Designing a nanobody against a PaaI family thioesterase

An arginine near the end of a helix stands out on this surface of the PaaI family thioesterase from Acuticoccus. It offers a binder a charged tip to pair with, a long stem to lie against and a backbone to hydrogen bond with. The binder here is a nanobody of 114 residues. Every structure and binding outcome below is computed, and none is measured.

Target sequence: MDAGKVMDDGWTALSGQGYMDWVGPLLMRTLPDGDVRYAMRVEERHLNGFGIVHGGAIMTFLDHAIGVYGSRTHDAPGQATINLNVSFVEGVMAGSLLEAEIEVVRTTRSVIFLRGTARVGDTVVATADGVWKIRRPRS

Starting nanobody: QVQLVESGGGLVQAGGSLRLSCAASGSISRFIRLGWYRQAPGKQRELVAAIWKDGLLLLADSVKGRFTLSRDNAKNTVYLQMNSLKPEDTAVYYCNVKREDSYWGQGTQVTVSS

In silico complex, binder last:
């Protein structure tokens, strides 16, 4: 899997992310300490009939970003979502940069527990928590 | 606990090539991420090239087409081939291996003169 690379204000647009490419692209930024951050630019195509971002687009972003954060920062390969609970806190407008703050709550051998907060600037727009199944390759 | 030792840095004229090596004291086959960062004087450390276990390969835009990341799992060694070097590539280059924890080498200086 190769990433498509465009540096845009410190963000790189990824490709080869499967379904997320249709909603995204998913944006990734690396930090000096080696940590990673994920975001998505919101465009007119993400809006619902009332002119704010469709909850499904936010859910797709959070499901993908939180899941790959786990596999790219912890020993949690091959993740599949078991559970994702999302609370939509504020509407999101086109032109916004939707950023995820992600916390690993716990990693076990078979599951990883994660939490995410979606923000536009300083404003929390959604919260999420969930459980992902870890799929380890046979060695 | 993984120890990382970088080598291959040095002084090179613009347009030249260097190959950085990073020897790991333990297996790199169980990595989450392998790669190279660099820090120029007065700047923050930045990603140069990295590969994640899921196959994601990320290269800084400024090095695309010039730098290549590779590895030899049998030798537990990560490489950065640097071609067409420019003065702005001058930096300390750090090897990074992420497993449960993140391991960093002490760095190797690359200086590109005009």
């Amino acid at each position: 899997m190769d990433a498509g690379k465009v540096m845009d204000d410190g963000w790189t647009a990824l490709s080869g992310q499967g379904y997320m490419d249709w909603v995204g692209p998913l944006l990734m930024r690396t930090l000096p300490d080696g940590d990673v951050r994920y975001a998505m630019r919101v465009e007119e195509r993400h809006l619902n009939g009332f002119g704010i971002v469709h909850g499904g687009a936010i859910m797709t972003f959070l499901d993908h970003a939180i899941g790959v954060y786990g596999s790219r920062t912890h020993d949690a390969p091959g993740q599949a979502t078991i559970n994702l609970n999302v609370s939509f806190v504020e509407g999101v407008m086109a032109g916004s940069l939707l950023e995820a703050e992600i916390e690993v709550v716990r990693t076990t051998r078979s599951v990883i527990f994660l939490r995410g907060t979606a923000r536009v600037g300083d404003t929390v727009v959604a919260t999420a928590d969930g459980v992902w199944k870890i799929r380890r390759p046979r060695s | 606990q993984v120890q990382l030792v970088e080598s291959g840095g040095g002084l090179v004229q613009a347009g030249g090539s260097l190959r950085l090596s990073c020897a790991a004291s333990g297996s790199i086959s169980r990595f989450i991420r392998l790669g190279w960062y660099r820090q120029a004087p007065g700047k923050q450390r930045e990603l140069v090239a990295a590969i994640w276990k899921d196959g994601l390969l990320l290269l800084a835009d400024s090095v695309k087409g010039r730098f290549t990341l590779s590895r030899d799992n049998a030798k537990n060694t990560v490489y950065l081939q640097m071609n067409s070097l420019k003065p702005e590539d001058t930096a300390v280059y750090y090897c990074n291996v992420k497993r449960e924890d993140s391991y960093w080498g002490q760095g190797t200086q690359v200086t590109v003169s005009s």

Numbering runs sequentially along each chain and follows no antibody scheme. The arginine is target R72, which the starting nanobody surrounds with I32 from CDR1 and W52, D54 and L56 from CDR2. Each design is compared with the parent sequence, meaning the best so far, and its replacements are kept only if it does better. All replacements are in the binder.

Binder I32 rests against target R72, T73, H74 and D75, its CDR1 neighbor R33 hydrogen bonds to the backbone of target G34, and L59 in CDR2 has no steady partner. Does combining I32R, R33L and L59F weaken the interaction between the binder and the target?

Prediction: Yes, it weakens the modelled interaction greatly. No reliable pose emerges. A positive charge beside target R72 may be unwelcome, and leucine cannot hydrogen bond through its side chain, but the effects cannot be separated.

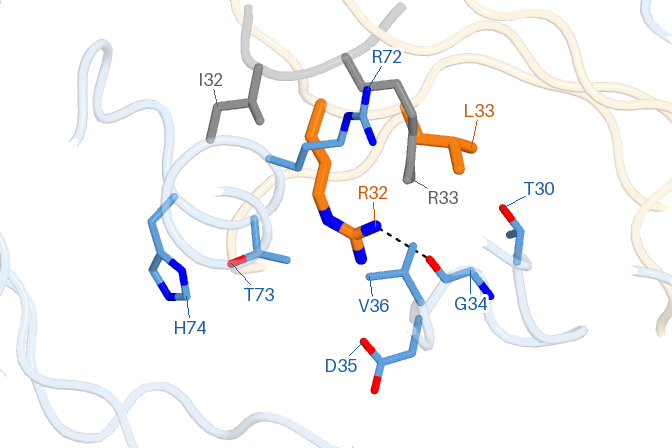
Binder I32R and R33L, with old side chains in gray, new ones in orange and target residues, including G34 and R72, in blue. Only one of the repeated predictions is pictured each time, with dashes for its possible hydrogen bonds; only those that persist from model to model count as bonds in the text.

W52 in CDR2 lies against target M28 and R72 and hydrogen bonds to the R72 backbone. Would the W52Y variant be a stronger or a weaker candidate for binding the target?

Prediction: Weaker, it seems. Tyrosine touches both residues but loses the hydrogen bond, while binder Y37 trades target G34 for T30. An aromatic ring apparently preserves the packing, but its hydroxyl may be poorly placed to stand in for tryptophan's ring NH.

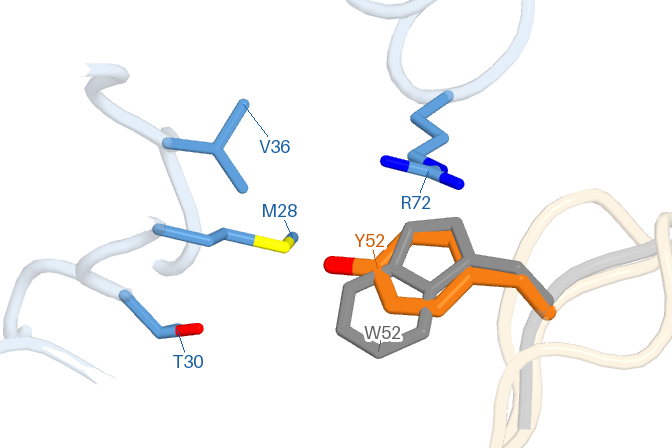
Binder W52Y beside target M28, T30, V36 and R72.

While binder I32 covers target R72 through D75, G55 and L57 in CDR2 only graze the target's N terminus. Should I32Y with G55W and L57Y be considered a gain-of-binding variant?

Prediction: No, it suffers a large loss of predicted binding. The nanobody cannot be placed with confidence. Three larger, aromatic side chains may crowd the interface, though none can be blamed individually.

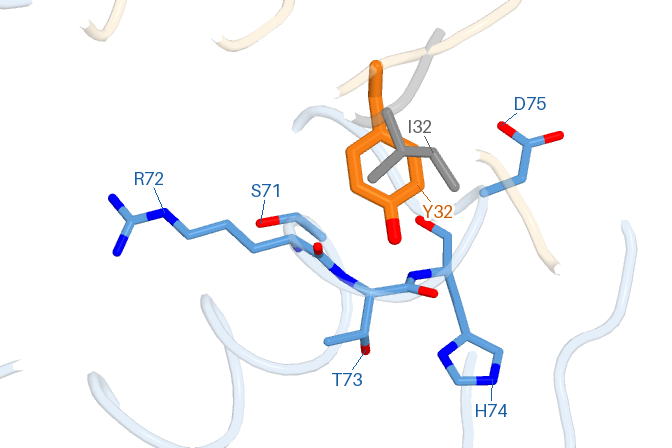
Binder I32Y laid onto the parent's pose, near target S71 through D75.

Binder I32 and L56 both touch target R72, with L56 also reaching L14 and M28. Binder L58, in CDR2, brushes target T12 and T30. Should I expect I32N, L56T and L58F together to leave binding intact, or change it?

Prediction: Change it, much for the worse. N32 hydrogen bonds to the backbone of target S71 and H74, T56 bonds to R72, and F58 meets T30. However, position 56 leaves L14 and M28, the pose shifts, and framework contacts with target P32 and G34 are lost. The new polar contacts, including a salt bridge from binder R99 to target D75, seem not to repay those losses.

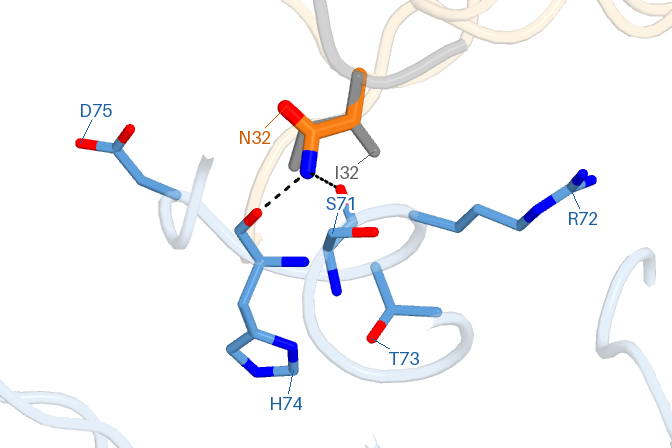
Binder I32N beside target S71 through D75.

Binder L56 sits against target L14, M28 and R72, L58 skims T12 and T30, and K98 in CDR3 hydrogen bonds to the T73 backbone. Is binding to the target enhanced by the variant with L56W, L58R and K98D?

Prediction: No, it is expected to be sharply diminished. There is no dependable pose to inspect. Aspartate cannot donate lysine's hydrogen bond, and the larger CDR2 residues may fit badly; either could contribute.

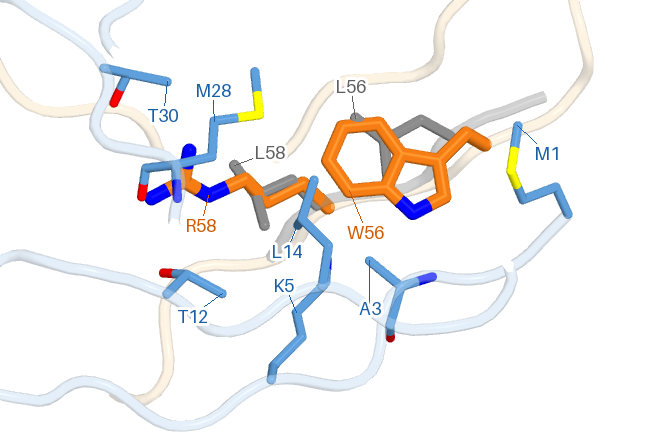
Binder L56W and L58R laid onto the parent's pose, near target T12, L14, M28 and T30.

Binder I32 and L56 flank target R72, and K98 holds the neighboring T73. Does combining I32Y, L56Y and K98R weaken the interaction?

Prediction: Yes, it weakens the computed interaction severely. The complex has no trustworthy arrangement. Every replacement adds bulk around the end of the target helix, so crowding is a plausible shared cause.

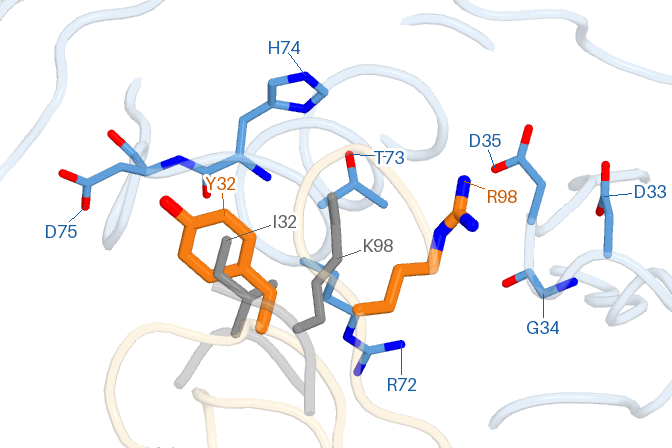
Binder I32Y and K98R near target G34, R72, T73 and D75.

Binder W52 supplies both a broad ring against target M28 and R72 and a bond to the R72 backbone. Would W52L make a stronger or a weaker candidate?

Prediction: Far weaker, it seems. No convincing pose remains. Leucine is hydrophobic but has neither a flat ring nor a hydrogen bond donor. Together with the milder loss for tyrosine, this suggests that both features matter.

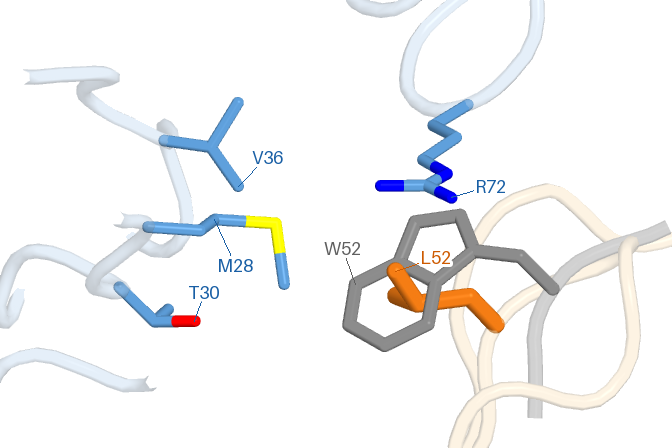
Binder W52L beside target M28, T30, V36 and R72.

G55 in CDR2 makes only glancing contact with target M1. Should G55R be considered a gain-of-binding variant?

Prediction: No, modelled binding falls steeply. The pose becomes uncertain, which so slight an original contact does not explain. Glycine can adopt backbone angles that other residues resist, and it may let this loop turn so that binder W52 and D54 meet target R72.

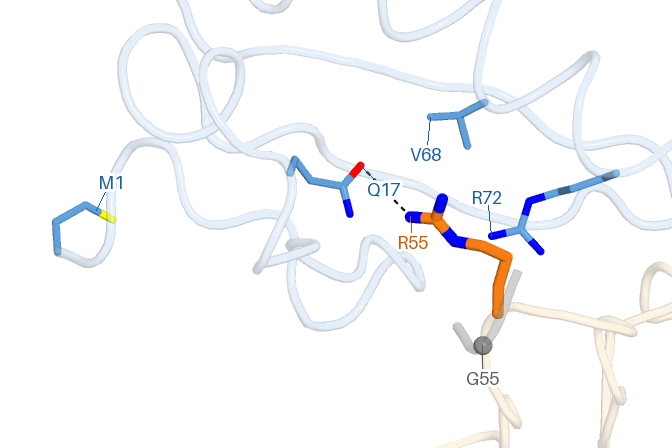
Binder G55R with target M1, Q17, V68 and R72.

Binder I32 lies along target R72 through D75, whereas G55 hardly reaches M1 and L58 hardly reaches T12 and T30. Should I expect I32T, G55F and L58V together to leave binding intact, or change it?

Prediction: Change it, greatly for the worse. No pose is well supported. Losing the glycine could be enough, given G55R, so this design says little about the other two replacements.

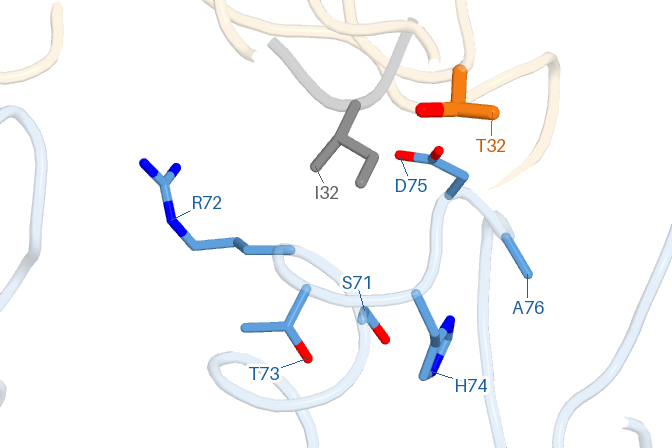
Binder I32T beside target S71 through A76.

The branched side chain of binder I32 spans target R72, T73, H74 and D75. Is binding enhanced by I32A alone?

Prediction: No, computed binding is diminished. Alanine keeps R72, T73 and H74 but loses D75. Elsewhere, binder K53 forms a salt bridge with D75, and L57 and L58 engage target A3. These gains do not rescue the design, perhaps because a lone methyl group covers the helix end too thinly.

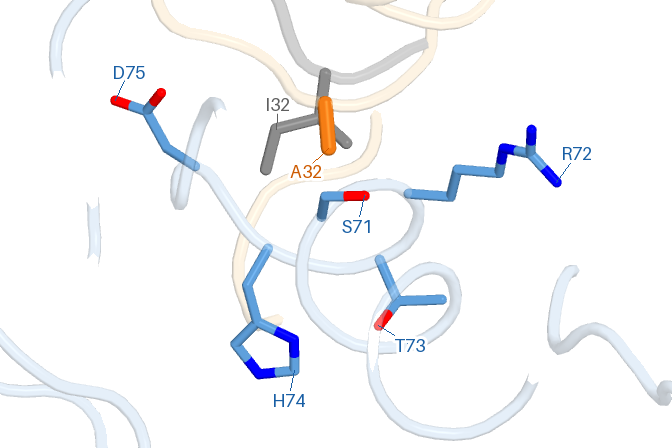
Binder I32A beside target S71 through D75.

Binder G55 grazes target M1, while L59 in CDR2 and E100 in CDR3 have no lasting contacts. Does combining G55V, L59E and E100H weaken the interaction?

Prediction: Yes, the expected weakening is large. The nanobody finds no reliable placement. Valine may strain a turn suited to glycine, although the accompanying changes in charge could also matter.

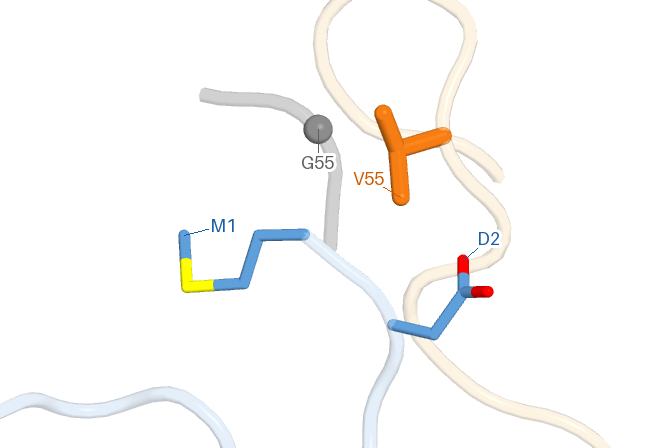
Binder G55V laid onto the parent's pose, near target M1 and D2.

Binder I32 contacts target R72 through D75, R33 bonds to the G34 backbone, and L56 touches L14, M28 and R72. Would the variant with I32T, R33S and L56I be a stronger or a weaker candidate?

Prediction: Stronger, it seems, and all three replacements enter the parent sequence. T32 hydrogen bonds to the backbone of target R72 while resting against R72 and H74. S33 has no steady contact, and I56 keeps only L14. Binder Y37 takes over target T30 from L47, W52 gains target V36, and L57 settles on M1. Threonine may suit the helix end because it is branched like isoleucine yet can bond to exposed backbone, but the credit belongs to the set.

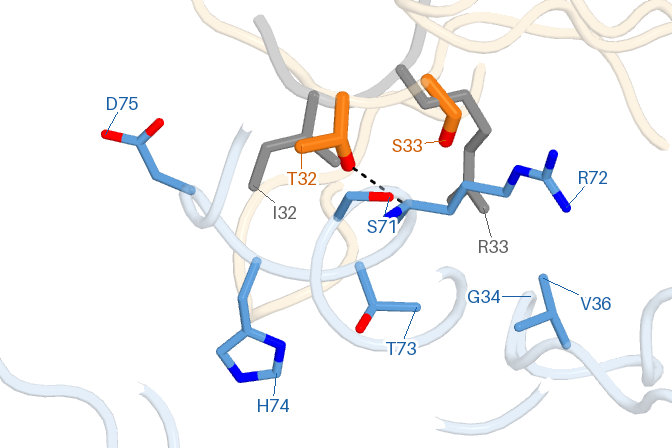
Binder I32T and R33S near target G34, V36, R72 and H74.

In the new parent sequence, D54 in CDR2 forms a salt bridge with target R72. Should D54L be considered a gain-of-binding variant?

Prediction: No, it loses a great deal of predicted binding. No credible pose is found. Leucine is of roughly similar size but uncharged, so the likely cost is leaving the arginine's tip without its partner.

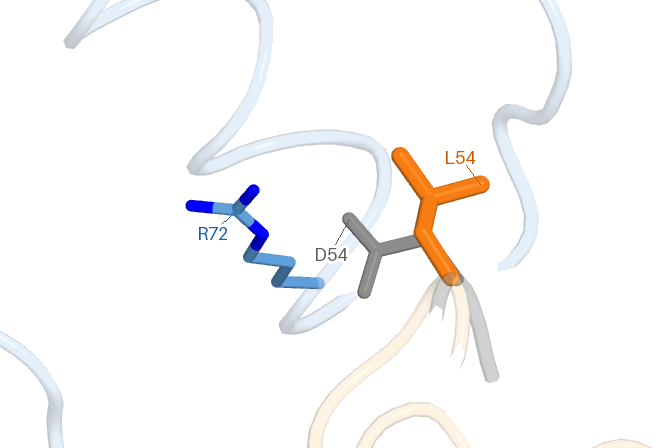
Binder D54L laid onto the parent's pose, beside target R72.

Binder L58 now rests on T12 and M28 in the target's strands. Should I expect L58I to leave binding intact, or change it?

Prediction: Change it, for the worse and by a wide margin. Isoleucine keeps M28 but loses T12, and binder Y37 leaves target T30, although K53 gains a salt bridge with D75. The two side chains have the same atoms, so shape probably matters: branching nearer the backbone may prevent isoleucine from spanning both partners.

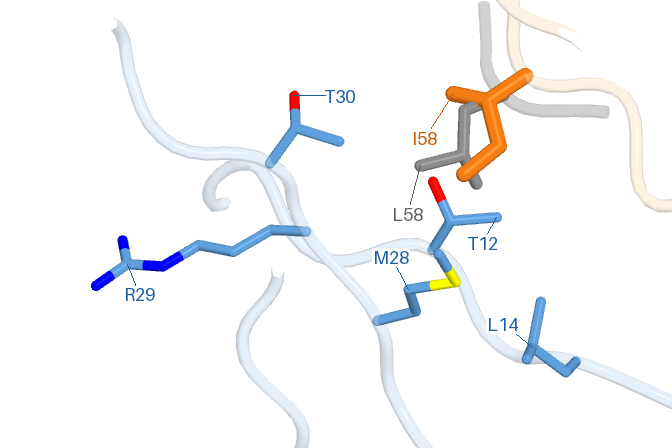
Binder L58I near target T12, L14, M28 and T30.

Binder G55 still only brushes target M1. Is binding enhanced by G55V on its own?

Prediction: No, modelled binding is greatly diminished. Again the pose is unresolved. Arginine and valine each do harm alone despite their different chemistry, which supports the idea that the loop depends on glycine's backbone freedom.

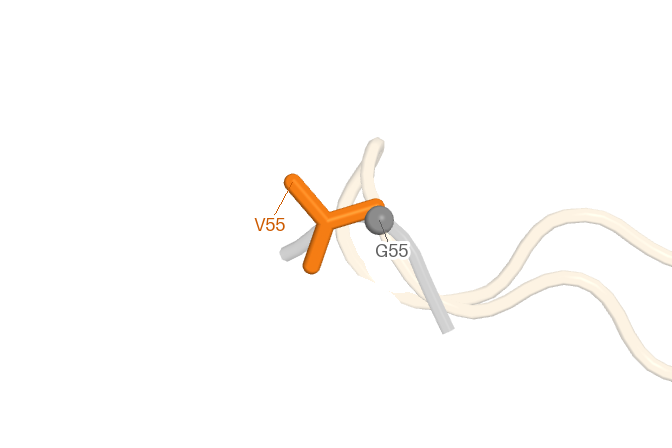
Binder G55V laid onto the parent's pose, with no target residue close enough to be drawn.

L57 in CDR2 leans on target M1 and A3. Does L57V weaken the interaction?

Prediction: No, the computed interaction is essentially unaffected, and the parent sequence keeps leucine. The shorter valine only skims target D2, A3 and G4. Packing against this possibly mobile end of the target appears to contribute little.

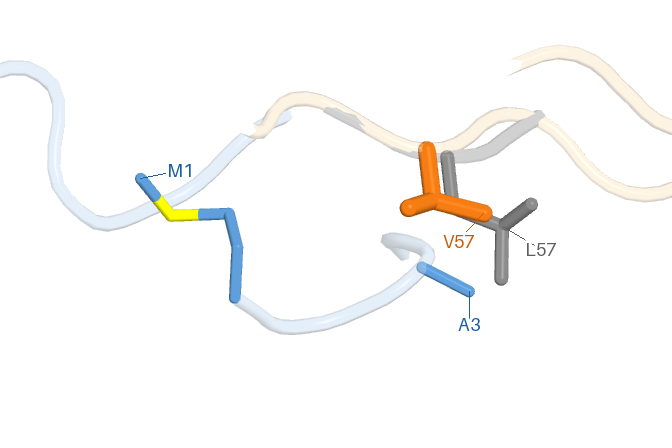
Binder L57V beside target M1 and A3.

R99 in CDR3 lies against target D75 and forms a salt bridge with it. Would R99K make a stronger or a weaker candidate?

Prediction: Neither; it seems equivalent, so arginine stays. Lysine leaves D75 and barely reaches target T73, but binder K53 picks up a salt bridge with D75. One charge pair may be compensating for the other.

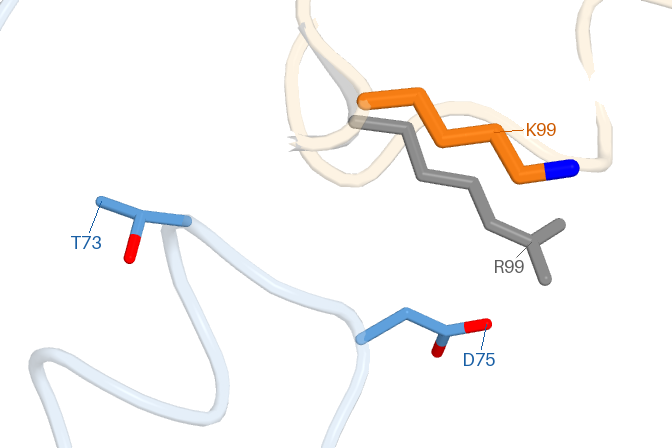
Binder R99K with target T73 and D75.

S102 in CDR3 sits just within reach of target D33 and G34. Should S102N be considered a gain-of-binding variant?

Prediction: Yes, it gains predicted binding and joins the parent sequence. Asparagine lies against G34, although binder W52 loses target V36. The longer side chain probably closes a gap at this target loop, where glycine allows a close approach.

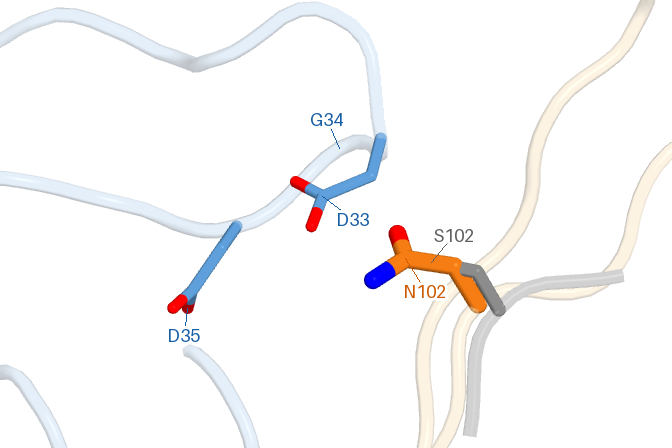
Binder S102N beside target D33, G34 and D35.

The best design overall carries I32T, R33S, L56I and S102N. It is predicted to bind better than the starting nanobody, and its interface is modelled with confidence.

Final nanobody: QVQLVESGGGLVQAGGSLRLSCAASGSISRFTSLGWYRQAPGKQRELVAAIWKDGILLLADSVKGRFTLSRDNAKNTVYLQMNSLKPEDTAVYYCNVKREDNYWGQGTQVTVSS

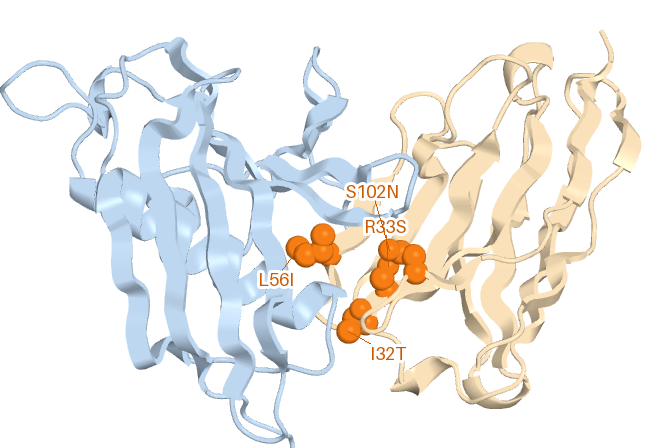
The whole final complex, with the target in pale blue, the binder in pale orange and side chains that differ from the start as orange spheres.

The predictions favor a binder that engages every part of target R72. That means tryptophan at binder position 52 to bond to its backbone and cover target M28 and T30, aspartate at 54 to meet its charge, and a compact residue at 32 that both packs and hydrogen bonds, with threonine favored alongside S33 and I56. Glycine at 55 appears to support this arrangement, and leucine at 58 spans target T12 and M28.

A second patch holds the target loop from P32 to G34, using framework Y37, Q44, R45 and W104 with CDR3 residues K98 and N102. At 102, the predictions prefer asparagine's reach to serine's. Positions 57 and 99 tolerate the conservative replacements tried.

The predictions argue against adding a side chain at 55, removing the ring at 52 or the charge at 54, trimming 32 to alanine, or moving the branch at 58. They also disfavor the combinations that put bulky residues at 32 or 56, beside the target's arginine.